A cysteine on a short strand lay at the heart of this site on a thioredoxin family protein from Micrococcales, with an arginine and a valine next in line and loops all around. A 79-residue minibinder was set against it. All structures and binding effects described here were computed, and however believable they seem, none was measured.

Target sequence: MDVTVLYFAGCPSWRTTVERVHMAAEQASVPVEVTTLAVETIEEAQRVGFAGSPTVWLEGTDPFGQPDAVPALACRVYATADGMAGSPTVRQLADALRQRAA

Starting binder: GIIKFRAEFIAPNLLFIYDENDKNIATLQLYKDVLPKDKTSTEPDFEQEIDEYKFYITLRRKGKELSADVEGIRKEDLQ

The predicted pose of the binder on its target:
């Protein structure tokens, strides 16, 4: 499964997200190939629908995407079981990987 | 010291943070299902390091209106 982690350099949480993707892949027993992609301009953000850093694509689709998100060079805030966070949790990522692989 | 930053929602899920010169220095994309903490909490809802600052964000809801209190400290001033 191809996983892309899109990031904005001003928002440093993306390294944690890469680590969590690998942990989630092991937990879900889903083989992954992880690529990172820097989003540097608003034009790039608009072209790809970048809702903020970090963004995770599973086979080119954002499993956490919301239709009312605005493309922006932003830090993305995730709702998790433990409150607001700058990255999805391992559990959230594992669930998304299982659902995509099904 | 602690700095109070001006912040505003420019779209329902998009929070802009401004410096003293009204320059946009940080932007947050919030999911619509993100909820403020209980008002009895003394901790911020979210903390984020961006460039030379560590920001502390507290979300507040008054009726249908969502607003944010944003404070921060320069990273060089962290103990």
């Amino acid at each position: 499964m191809d996983v892309t982690v899109l990031y904005f350099a001003g928002c440093p949480s993306w390294r944690t997200t890469v680590e969590r993707v690998h942990m989630a892949a092991e937990q879900a027993s889903v083989p992954v190939e992880v690529t990172t992609l820097a989003v540097e301009t608003i034009e790039e953000a608009q072209r790809v629908g970048f809702a903020g850093s970090p963004t995770v694509w599973l086979e080119g689709t954002d499993p956490f995407g919301q239709p009312d998100a605005v493309p922006a060079l932003a830090c993305r805030v995730y709702a998790t079981a433990d409150g607001m966070a700058g990255s999805p949790t391992v559990r959230q990522l594992a669930d998304a990987l299982r659902q995509r692989a099904a | 010291g602690i700095i109070k930053f001006r912040a505003e929602f420019i779209a329902p899920n998009l929070l802009f943070i401004y410096d003293e010169n009204d320059k946009n220095i940080a932007t947050l994309q919030l999911y619509k299902d993100v909820l403020p903490k209980d008002k009895t909490s003394t901790e911020p809802d979210f903390e984020q390091e961006i460039d030379e600052y560590k920001f502390y964000i507290t979300l507040r809801r008054k009726g249908k209106e969502l607003s944010a209190d944003v404070e921060g400290i320069r990273k060089e001033d962290l103990q």

At the start, binder T27 and Q29 paired backbone to backbone with the target strand running from C75 to V77. Binder N13 and L14 met the target loop around V70, while binder V34 and F46 lay against target M84. Each trial changed the best design so far, called the template, and was compared with it.

Trial 1, Q29V+Y31R, was strongly disfavored by the calculation. Binder Q29 had touched target A51 and A69 and hydrogen-bonded to the V70 backbone, and Y31 had rested against target Q66 and R76. The variant could not be placed reliably, so its contacts were unknown. An arginine near target R76 may have met charge repulsion, but neither change was tested alone.

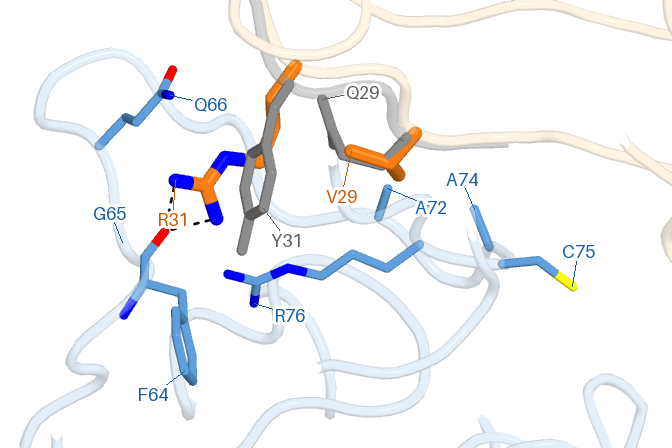
Q29V+Y31R near target Q66, C75 and R76, with old side chains in gray, new ones in orange and target residues in blue. Each close-up shows one of several predicted models, with close polar atoms joined by dashes; a bond that most other predictions lack is treated as absent in the text.

In trial 2, Q29S increased predicted affinity. The serine kept the strand pairing with target C75 and V77 and hydrogen-bonded to the backbone of A51. Binder N13 gave up its bond to target D68, took over the one to the V70 backbone and touched A69, while binder A11 reached V70. The smaller side chain probably let this target loop settle against the binder. Q29S entered the template.

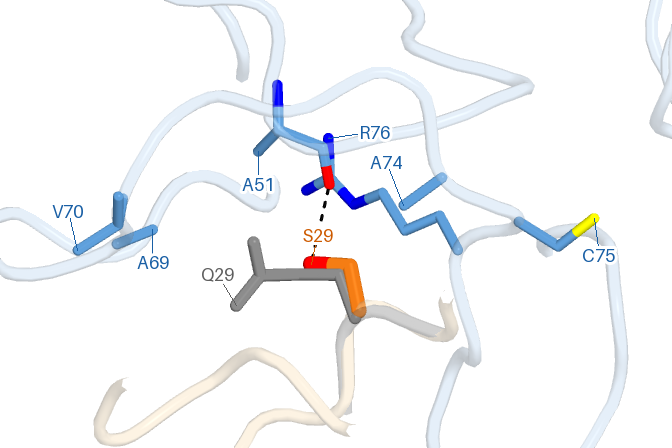
Q29S among target A51, A69, V70 and C75.

Trial 3, T27V, left predicted binding about the same. Valine resembles threonine in shape, and it kept both the contact with target A74 and the backbone bond to C75. The hydroxyl at this strand position apparently mattered little, and the template retained T27.

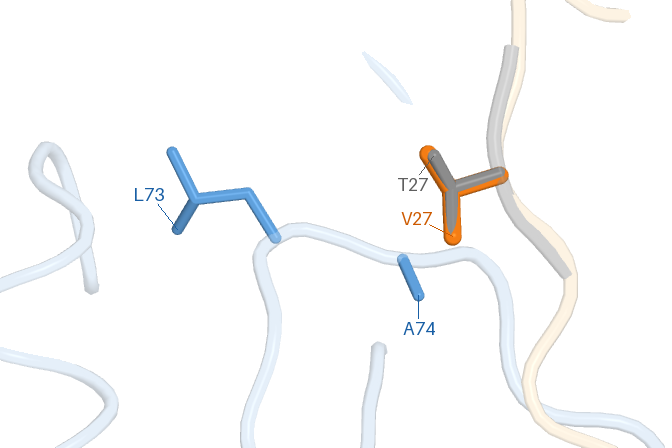
T27V beside target L73 and A74.

N13F, in trial 4, was predicted to weaken binding. The loop asparagine had nestled against target A69 and V70 and bonded to the V70 backbone, whereas phenylalanine leaned on D68. Binder A11 and L14 also lost V70. New hydrogen bonds, from binder Y31 to the target A51 backbone and from binder Q48 to target S13, evidently did not compensate.

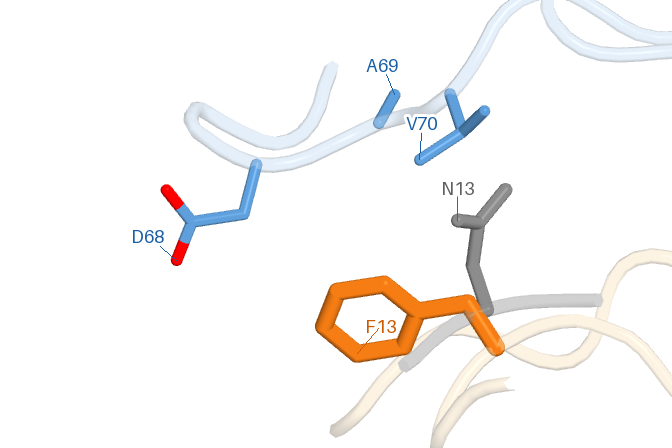
N13F next to target D68, A69 and V70.

The calculation favored Q48M in trial 5. On the binder strand carrying F46, the glutamine had only brushed target P12, S13 and C75, and methionine lay just as lightly near C75, R76, V77 and G86. Binder P44 gained target M84, but binder L59 lost it, and F46 lost target A85 and G86. A nonpolar side chain may suit the surface around V77, although the contacts offered no clear explanation. Q48M was carried forward.

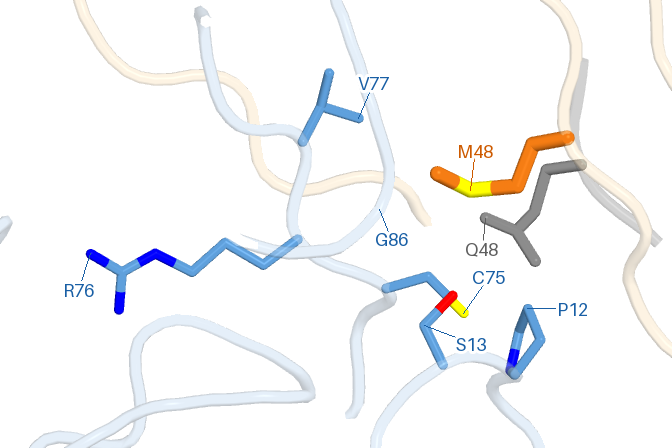
Q48M with target P12, S13, C75, V77 and G86.

With S29N in trial 6, predicted binding was much weaker. Asparagine made the same hydrogen bonds as serine, to target A51, C75 and V77. Elsewhere, binder A11 lost target V70, and binder D45 replaced P44 against target M84. The extra bulk may have disturbed a close fit, though these modest shifts hardly accounted for so large a drop.

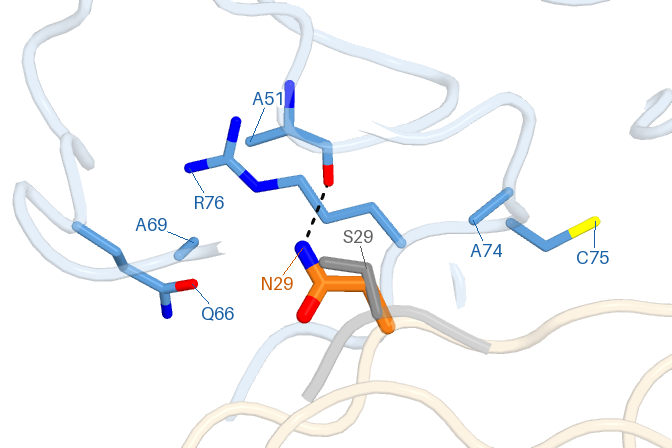
S29N among target A51, Q66, A69 and C75.

Trial 7 combined N13L+F46M, and predicted affinity decreased sharply. Leucine, which has no side-chain hydrogen-bonding group, left target A69 and V70 for D68. Methionine kept the contacts of F46 with target V77 and M84, while binder A11 and P44 lost V70 and M84, respectively. The trouble in the loop echoed N13F, but removing the aromatic ring could also have contributed.

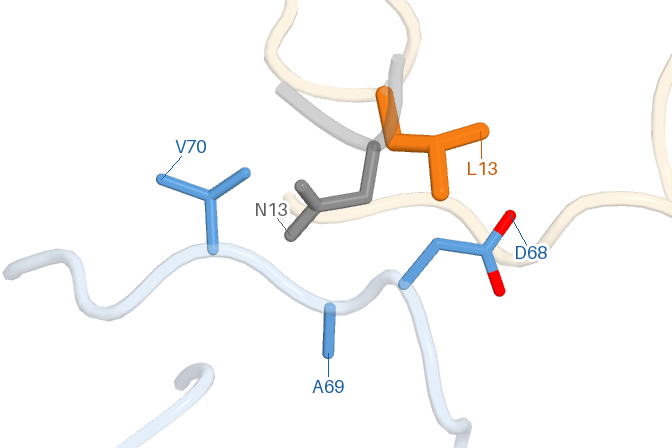
N13L beside target D68, A69 and V70.

The S29M+V34M variant of trial 8 was expected to be a weaker binder. M29 kept the strand pairing and touched target A51, G52, A72 and A74, but gave up the hydrogen bond to A51. Binder A11 and N13 both let go of target V70. In the binder loop, M34 touched the same residues as valine. Crowding at position 29 was a plausible cause, though the pair left that unproven.

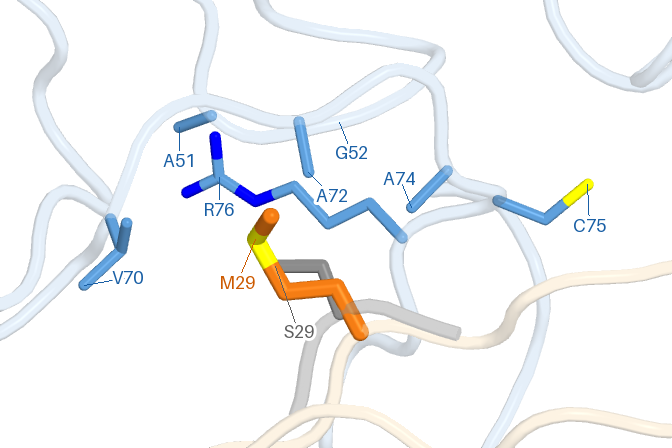
S29M surrounded by target A51, G52, V70, A72 and A74.

Trial 9, V34L, was disfavored by the calculation. Valine had fitted against target V77, Y78, A79 and M84. Leucine kept all but Y78, and binder L59 regained M84. Since both side chains are hydrophobic, the difference probably lay in shape, with the compact valine sitting more comfortably.

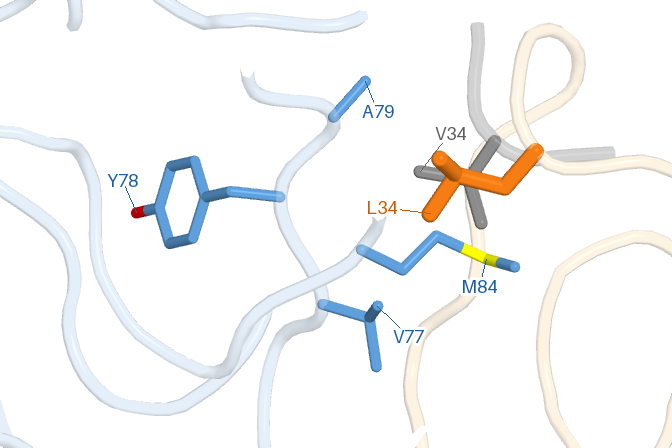
V34L against target V77, Y78, A79 and M84.

Predicted affinity decreased with N13H in trial 10. Histidine merely grazed target D68, giving up A69 and the V70 backbone bond. Binder A11 lost V70 too, while binder D45 and L59 replaced P44 at target M84. Histidine can form hydrogen bonds, so polarity alone seemed insufficient without the size and geometry of asparagine.

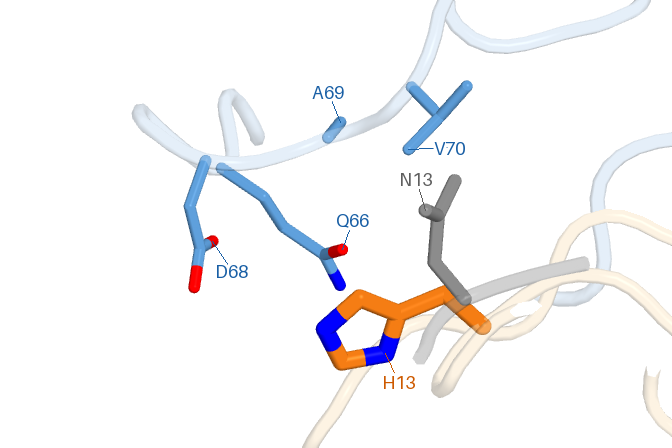
N13H near target Q66, D68, A69 and V70.

In trial 11, F46W made no appreciable difference to predicted binding. Tryptophan covered target V77 and M84 as phenylalanine had, and binder M48 drew closer to V77. This patch seemed to accept a larger aromatic ring without rewarding it, so F46 stayed.

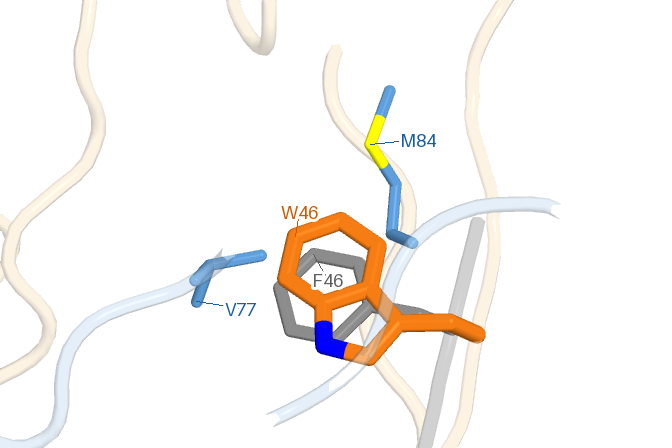
F46W against target V77 and M84.

Trial 12, D45M, left predicted affinity essentially unchanged. The aspartate on this binder strand had only skimmed target M84, and methionine found no lasting partner. The backbone of binder K32 gained a hydrogen bond to target Q66, with no evident benefit. The change was not kept.

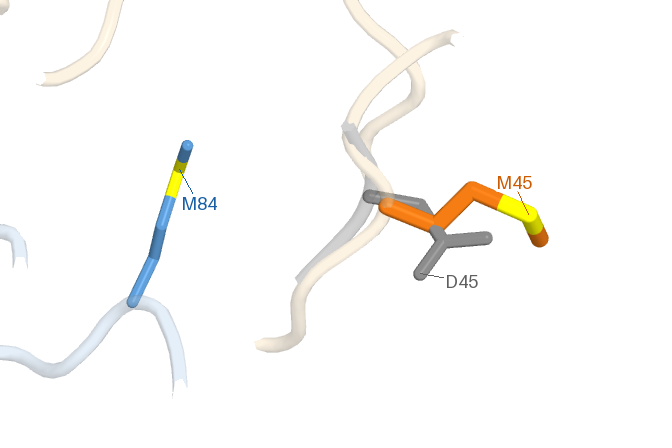
D45M near target M84.

E49H was predicted to weaken binding in trial 13. Both side chains at this strand position made only glancing contact with target P12, so the contacts did not explain the result. The loss of negative charge, or an effect within the binder, may have been responsible.

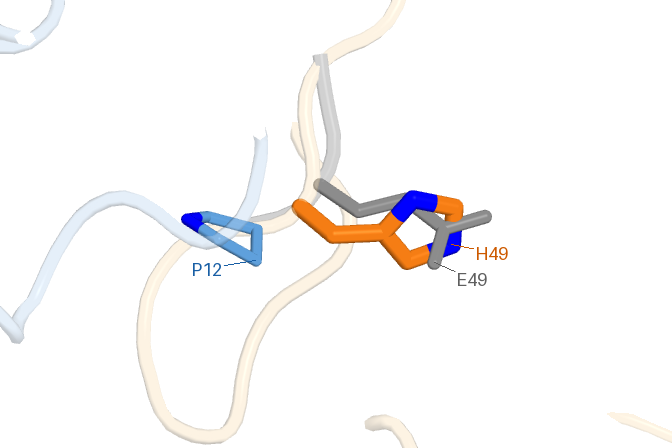
E49H near target P12.

Trial 14, N13I+D33F, gave far weaker predicted binding. Isoleucine still touched target V70 but lost the backbone hydrogen bond and the contact with A69. In another binder loop, D33 had rested on target A79, whereas phenylalanine made no stable contact. Binder A11, V34 and P44 lost target V70, V77 and M84, respectively, although L59 gained M84. Either change could have done the damage.

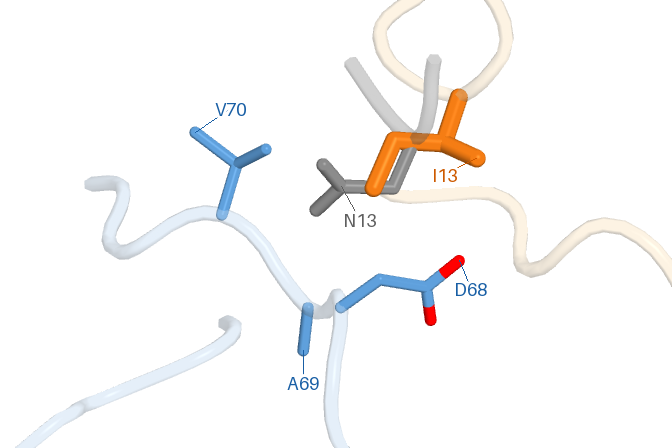
N13I alongside target D68, A69 and V70.

The calculation disfavored L30Y+Y31L in trial 15. These neighbors effectively traded partners: Y30 took over target A51, Q66, A69 and R76 and bonded to the Q66 backbone, while L31 took the former place of L30 on V77. Binder K32 gained a salt bridge to target D68, and binder D33 a hydrogen bond to Q66. However, binder N13 lost A69 and its V70 bond, and A11 lost V70, which may have outweighed the gains.

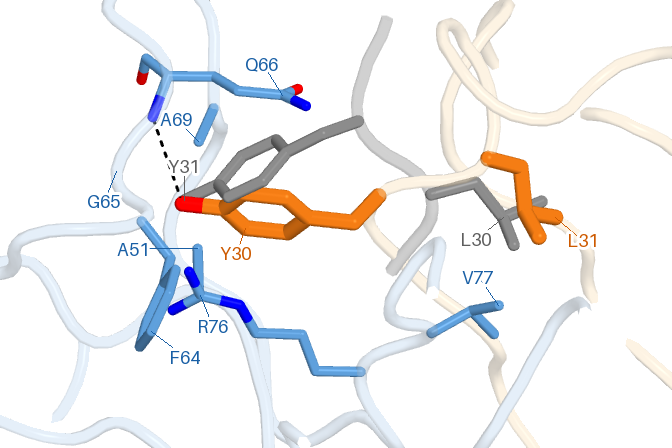
L30Y+Y31L among target A51, Q66, A69, R76 and V77.

In trial 16, Y31D+I50F was predicted to strengthen binding. Y31 had touched target A51, Q66, A69 and R76. Aspartate lay against Q66, R76, V77 and Y78, formed a salt bridge with R76 and extended the backbone pairing at V77. On its strand, I50 had reached only target C75, while phenylalanine also covered F8, G10 and C11.

Nearby, binder L28 gained target V77, the K32 backbone bonded to target Q66, and binder D45 replaced P44 at M84. Binder N13 sat less closely against V70 but kept its hydrogen bond. Charge pairing and broader nonpolar contact were both plausible benefits, and this trial could not separate them. Both changes joined the template.

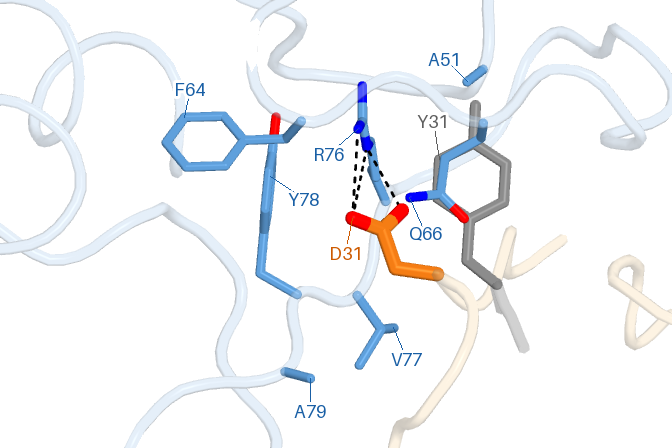
Y31D with target Q66, R76, V77 and Y78.

Predicted affinity decreased steeply with D31G in trial 17. Glycine preserved the backbone bond to target V77 but lost the R76 salt bridge and the other contacts of the aspartate, while binder V34 gained target Y78. This pointed to the D31 side chain as important in this template, although the flexibility of glycine may also have loosened the loop.

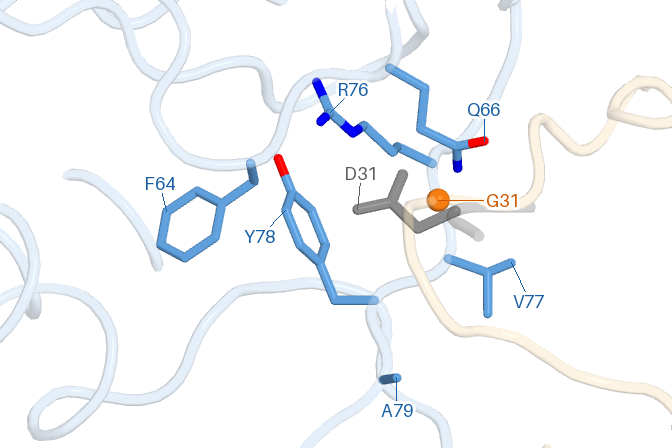
D31G near target Q66, R76, V77 and Y78.

Trial 18, S41I, yielded a design expected to be a weaker binder. Neither residue at this loop position held a contact with the target, and the only gain was binder V34 against target Y78. The interface offered no explanation, though isoleucine may have suited the binder's own loop less well.

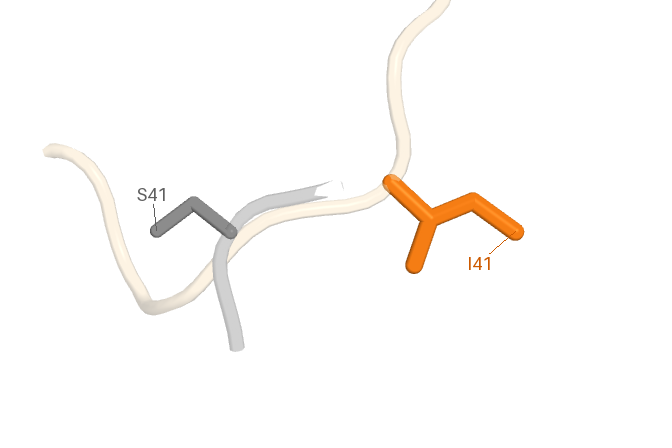
S41I, with the old binder laid onto the new pose and no target residue close enough to draw.

With D33A in trial 19, predicted binding was weaker. Both loop residues only brushed target A79. Binder V34 gained target Y78, but F46 lost target A85 and G86, contacts it had recovered in the current template. The effect was probably indirect, perhaps because aspartate helped to shape this loop.

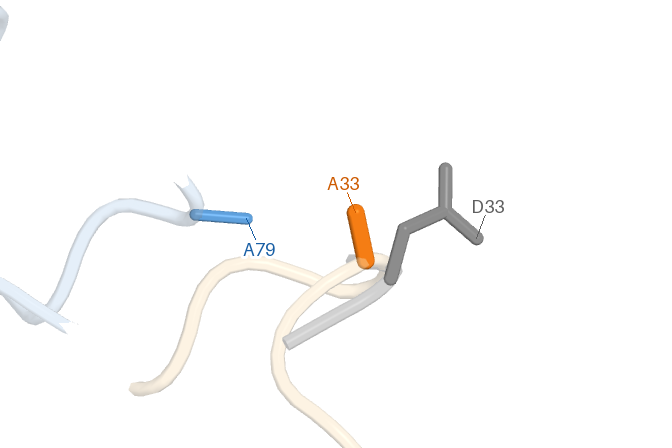
D33A beside target A79.

The best design overall was the template from trial 16, carrying Q29S+Y31D+Q48M+I50F. Its predicted binding was much stronger than that of the starting binder, and its interface was modelled with confidence.

Final binder: GIIKFRAEFIAPNLLFIYDENDKNIATLSLDKDVLPKDKTSTEPDFEMEFDEYKFYITLRRKGKELSADVEGIRKEDLQ

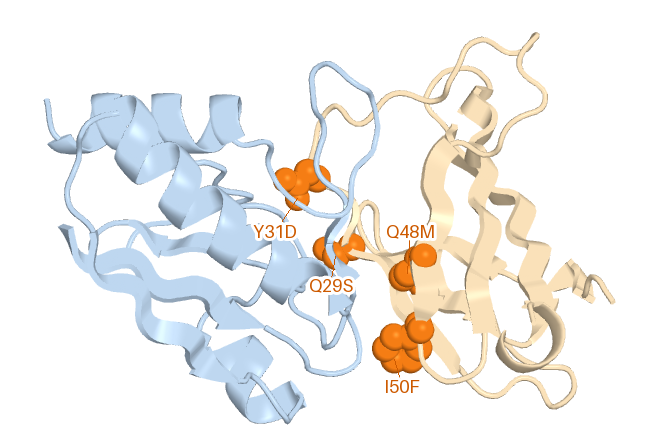
The whole final complex, with the target in pale blue, the binder in pale orange and the side chains that differ from the start as orange spheres.

For this target, the predictions favored a binder whose backbone paired with target C75 and V77 through positions 27, 29 and 31. Threonine and valine served equally at 27. Position 29 did best with a small serine bonded to the target A51 backbone, and position 31 with an aspartate facing target R76. At position 13, asparagine held the backbone of target V70, with binder A11 and L14 alongside.

Around that core, the calculation favored nonpolar side chains: a compact valine at 34 and an aromatic ring at 46 over target V77 and M84, and methionine at 48 near C75. Phenylalanine at 50, reaching target F8, G10 and C11, was favored in combination with D31.

The changes to avoid, by these predictions, were larger residues at 29, ring-bearing or hydrophobic replacements at 13, glycine at 31 and leucine at 34. Binder D33, S41 and E49 were also best left alone, since the changes tried there decreased predicted affinity even though these residues had little or no contact with the target.